User: A phenylalanine in one of the target's loops offers a binder a broad aromatic face. The target is an MmcB-related DNA repair protein from an Alphaproteobacteria bacterium.

Target sequence: MLASSAIPDARALARGAGRLLADHGFACLGEFRLGNGRRADLAGIDERGRVVIVEIKCSLADYRADRKWPDYLGYCDLFYFAVGAGFPRRELEAAAARPDLSGLIVADGFGGAILRAAAERPLAPARRRALLVRFARTAASRLDLRADPRL

Starting minibinder, the first baseline: GLEEYEKRFAKVLLQAKVDLFQYTDDAEKFKKLFEEKMKEMEEILEEGGKELGVTAEELFELFSEELRENALSFFEEVEKYFEEKEKEAQ

How does the binder meet it?

Model: All structures and binding outcomes here are computed predictions, with no assay behind them. The binder's helices 1 and 4 gather around that phenylalanine, target F110, and helix 1 continues along target V106, D108 and L115.

User: Binder F30, in helix 2, rests on target L2. Gain, loss or no change from F30→I?

Model: No real change is predicted. Isoleucine only grazes target L2, and binder L14 loses target A107, so these contacts seem to matter little. The baseline keeps F30.

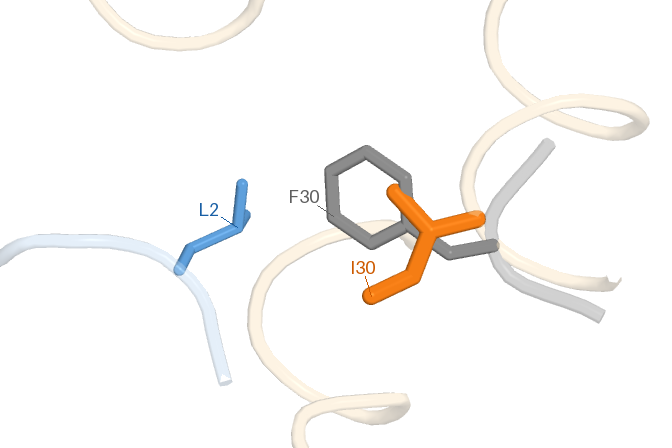
F30→I near target L2, with the old side chain gray, the new one orange and target residues blue. Each close-up shows one of several predicted models, with close polar atoms joined by dashes; a bond that most other predictions lack is treated as absent in the text.

User: Binder E77, in helix 4, touches target L2 and S5, hydrogen bonding to the latter. Which way does binding move with E77→M?

Model: Sharply upward in the prediction, and this candidate becomes the baseline. M77 lies against target A6, where an uncharged, greasy side chain plausibly suits better. The binder also shifts: its K7 loses a salt bridge to target D23, its K17 gains target A85, and its F21 now nestles among target V83, A85, F87, R89, L104, V106 and L115. That reseating may supply much of the gain.

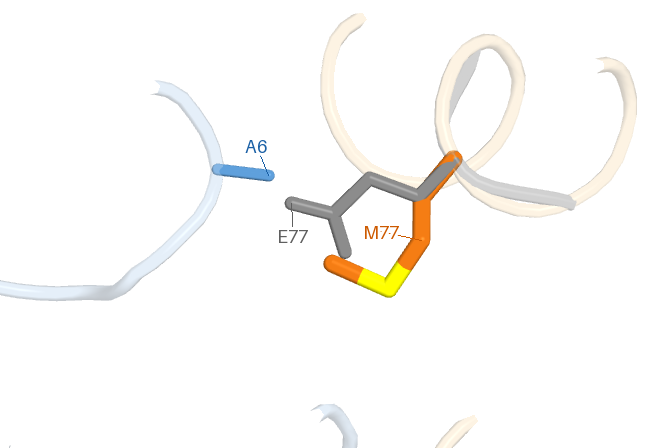
E77→M beside target A6, with the old binder overlaid on the new pose.

User: Say we engineer in A10→G, F21→A and E76→D. Binder A10 touches target F110, F21 fills that pocket, and E76 has no steady partner. Gain, loss or no real change?

Model: A large predicted loss. The pose shifts, G10 hardly reaches target F110, and A21 only brushes target A85. Emptying the pocket is a likely cause, though the substitutions are not separated.

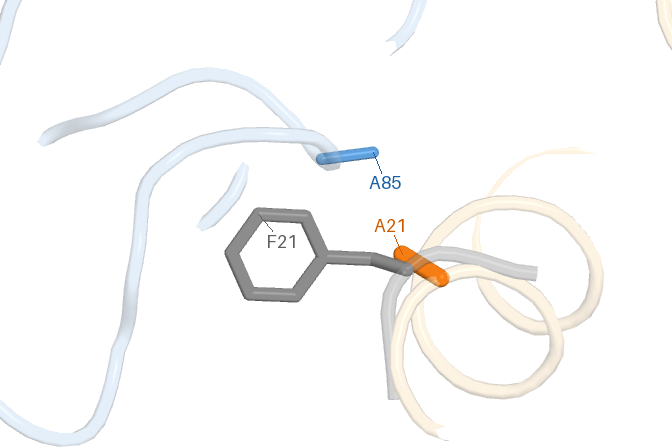
F21→A near target A85, with the old binder overlaid on the new pose.

User: Gain, loss or no change from F21→V alone, in that same pocket?

Model: A large predicted loss, with no reliable placement of the binder. Valine is hydrophobic but probably too short to replace the ring.

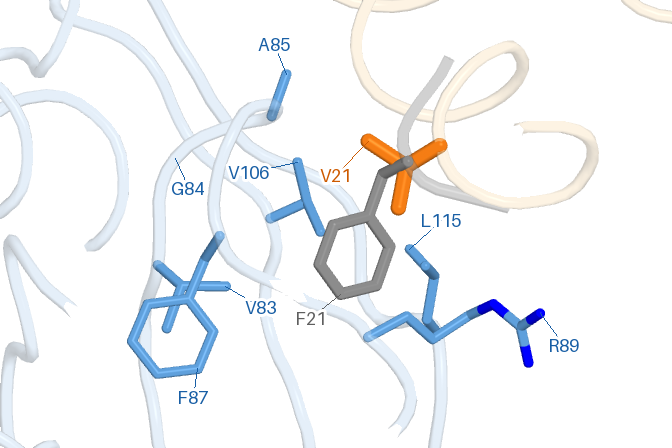
F21→V, placed on the baseline pose, among target V83, F87, V106 and L115.

User: Binder L14 lies against target A107, G111 and G112, loop residue D25 pairs with target R89 and R90, and E76 is free. Which direction for L14→Y, D25→N and E76→P?

Model: Steeply downward, the prediction says, and the docking becomes uncertain. Tyrosine could crowd the target backbone, asparagine drops a useful charge, and proline could disrupt helix 4. Any of these might be responsible.

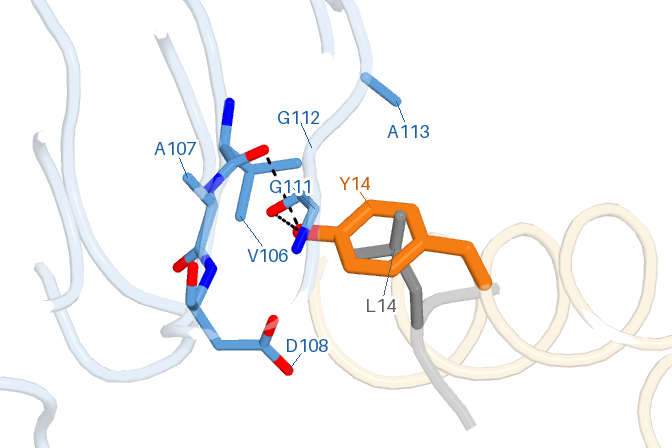
L14→Y near target A107, G111 and G112.

User: Say we make L14→K, Q22→E and N70→L. Binder L14 covers that glycine-rich patch, Q22 touches target L115 and has a backbone hydrogen bond with target R89, and N70 leans on target F110. Gain or loss, if either?

Model: A large predicted loss, without a dependable pose. Burying lysine's charge where leucine sat could be costly, but the blame cannot be assigned.

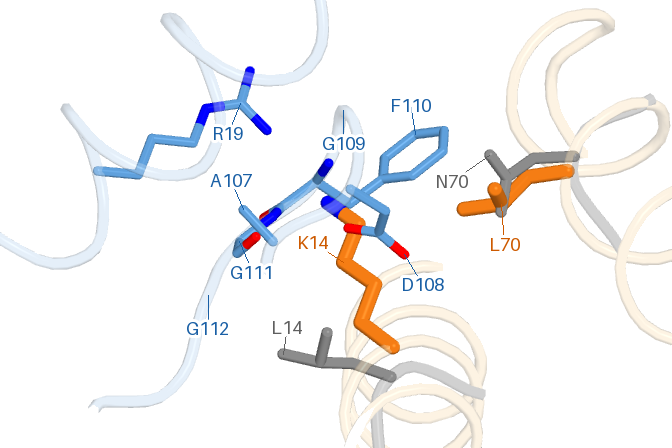
L14→K and N70→L, placed on the baseline pose, near target D108, F110 and G112.

User: Binder F21 touches target F87 and V106 within its pocket. Gain, loss or no change from F21→M?

Model: A large loss is expected, and no convincing complex emerges. Methionine is longer than valine, but its flexible chain probably cannot mimic a flat, rigid ring.

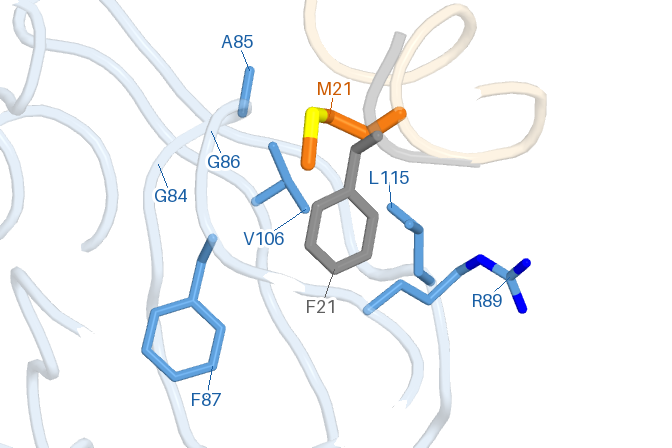
F21→M, placed on the baseline pose, near target F87, R89 and V106.

User: Binder K17 touches target A85 and forms a salt bridge with target D108. Which direction for K17→E, together with A10→G by target F110 and F21→A in the pocket?

Model: Predicted binding falls steeply. E17 puts a negative charge beside target D108, G10 scarcely meets target F110, and in the shifted pose A21 merely grazes target M1. Repulsion and lost packing may both contribute.

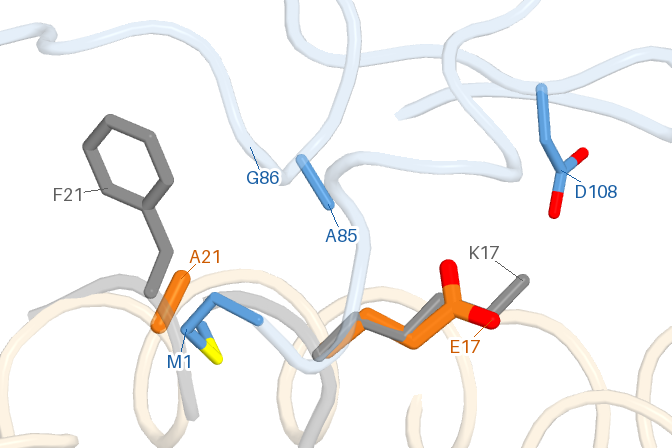
F21→A and K17→E near target M1, A85 and D108, with the old binder overlaid on the new pose.

User: Binder E66, in helix 4, pairs with target R15 and touches target F110. Say we introduce E66→G. Does binding change?

Model: Not appreciably, as predicted. The salt bridge goes and glycine hardly touches target F110, while binder N70 gains a hydrogen bond to target D108. That may compensate, or the bridge may be worth little. E66 stays.

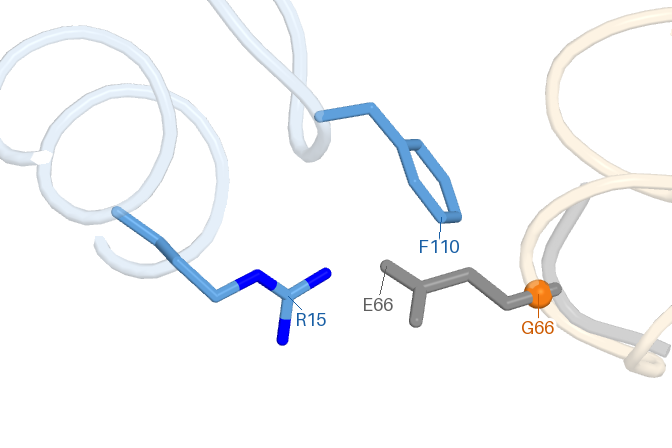
E66→G beside target R15 and F110.

User: Gain, loss or no change from F21→Y, E66→D and N70→L? These alter the binder's pocket residue, its partner for target R15, and a contact with target F110.

Model: A large predicted loss, with the binding mode unresolved. Tyrosine's hydroxyl may fit the pocket poorly, and leucine lacks asparagine's hydrogen-bonding side chain, but neither is tested alone.

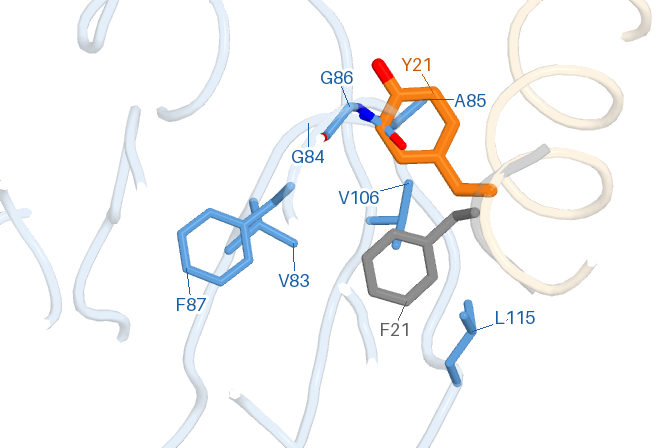
F21→Y, placed on the baseline pose, near target V83, F87 and V106.

User: Binder K17 pairs with target D108, F21 occupies the pocket, and D25 pairs with target R89 and R90. Which direction for K17→M, F21→I and D25→L?

Model: Far downward in the model, which finds no trustworthy pose. The ring and the charges on either side disappear together, so their shares are unclear.

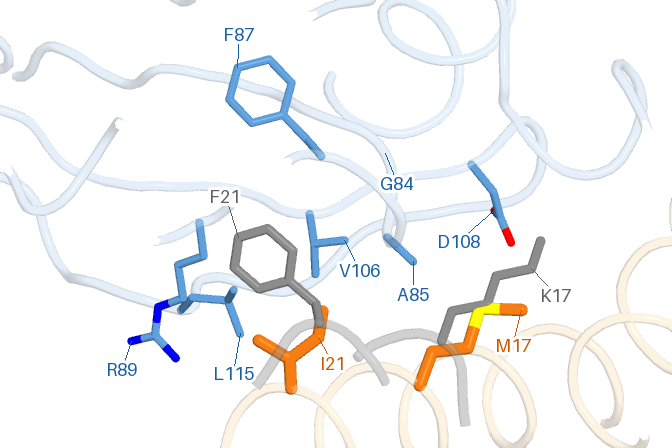
F21→I and K17→M near target F87, V106 and D108.

User: Say we engineer A10→V, Q22→D and S73→L. Binder A10 meets target F110, Q22 meets target R89 and L115, and S73 brushes target A6. Gain, loss or neither?

Model: A large predicted loss, with no settled docking. Valine might crowd target F110, or aspartate might suit the greasy target L115 badly; both are guesses.

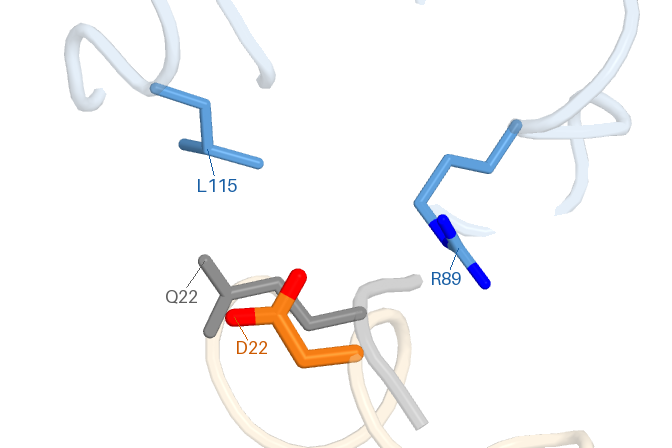
Q22→D, placed on the baseline pose, near target R89 and L115.

User: Gain, loss or no change from L14→S, F21→N and M77→V? The old residues touch the target's glycine-rich patch, pocket and A6, respectively.

Model: A large computed loss, and the binder has no clear position. Small polar groups replacing helix 1's hydrophobic anchors probably contribute; the effect of V77 is unknown.

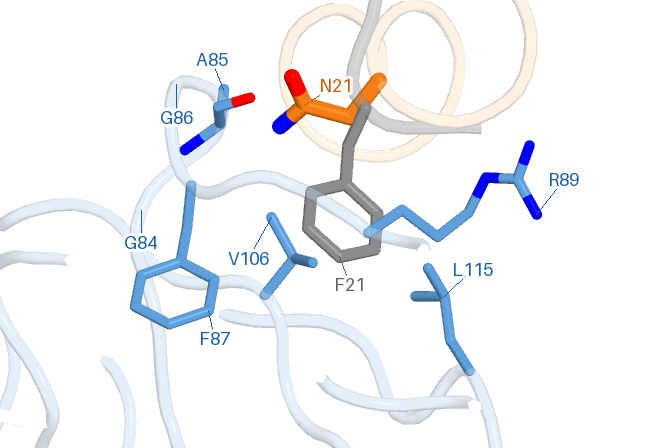
F21→N, placed on the baseline pose, near target F87, V106 and L115.

User: Binder K80, in helix 4, has no lasting target contact. Which direction for K80→V?

Model: Essentially no predicted movement. Valine finds no partner either, which likely explains it. The baseline stands.

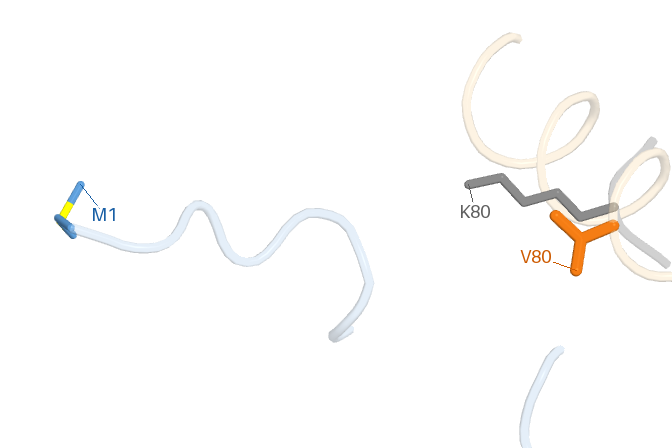
K80→V, with target M1 nearby.

User: Say we make just F21→I, in the pocket by target V83 and L115. Gain, loss or no real change?

Model: A large predicted loss, with no credible pose. As with valine and methionine, hydrophobicity alone seems insufficient without the ring's shape.

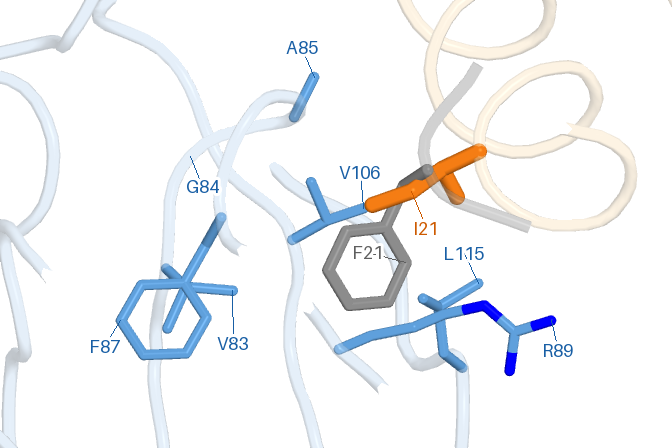
F21→I among target V83, F87, V106 and L115.

User: Gain, loss or no change from A10→S, Q22→L and S73→N? Binder A10 touches target F110, Q22 touches target R89 and L115, and S73 grazes target A6.

Model: A predicted gain, making this the baseline. S10 still meets target F110, L22 lies against target L115 without the hydrogen bond to R89, and N73 has no steady contact. Binder N70 gains a hydrogen bond to target D108, while binder D25 loses its bridge to target R89. Leucine against leucine is a plausible benefit, though no substitution is isolated.

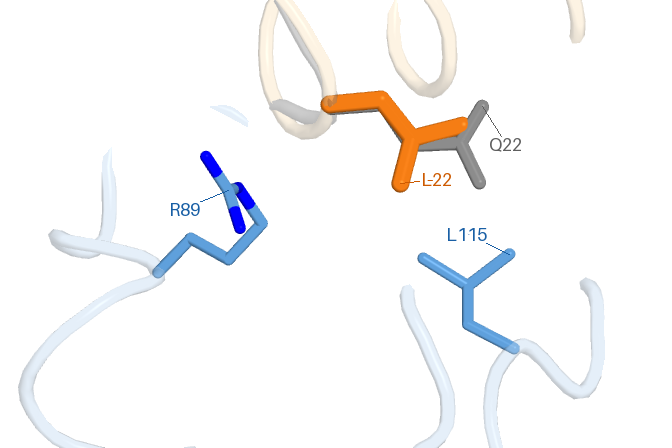
Q22→L beside target R89 and L115.

User: Binder D19, I44 and E61, in helices 1, 2 and 3, make no steady target contact. Which direction for D19→H, I44→V and E61→A?

Model: Predicted binding stays about level, probably because the replacements also stay clear of the target. None is kept.

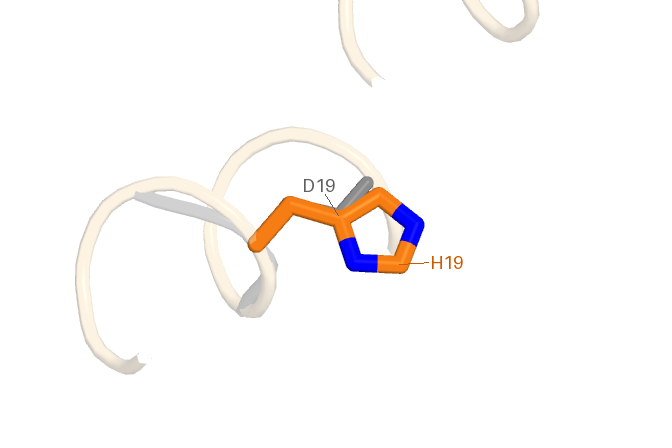
D19→H, with no target residue close enough to draw.

User: Which design is best overall?

Model: The one carrying E77→M, A10→S, Q22→L and S73→N. It is predicted to bind far better than the start, with a confidently modelled interface.

Its sequence: GLEEYEKRFSKVLLQAKVDLFLYTDDAEKFKKLFEEKMKEMEEILEEGGKELGVTAEELFELFSEELRENALNFFEMVEKYFEEKEKEAQ

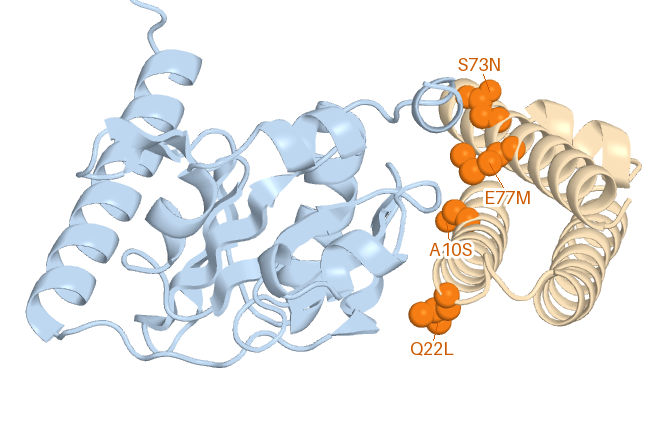
The final complex, with the target pale blue, the binder pale orange and the substituted side chains as orange spheres.

User: What does this target want from a binder?

Model: The predictions most clearly favor phenylalanine at binder position 21, in the pocket around target V83, F87, V106 and L115. Valine, isoleucine and methionine each cost heavily there. The favored design surrounds it with hydrophobic L14, V18 and L22, and sets positive K17 against target D108 and negative D25 against target R90. Binder S10, E66, L67 and N70 enclose target F110, although E66 appears dispensable. Methionine is favored over glutamate at 77, perhaps through the pose, since it keeps no steady contact in the final complex.

Above all, the predictions favor keeping that ring. More tentatively, because the evidence comes from combined substitutions, they argue against polar or bulkier residues at binder position 14, acids at 17 or 22, and removing the charge at 25.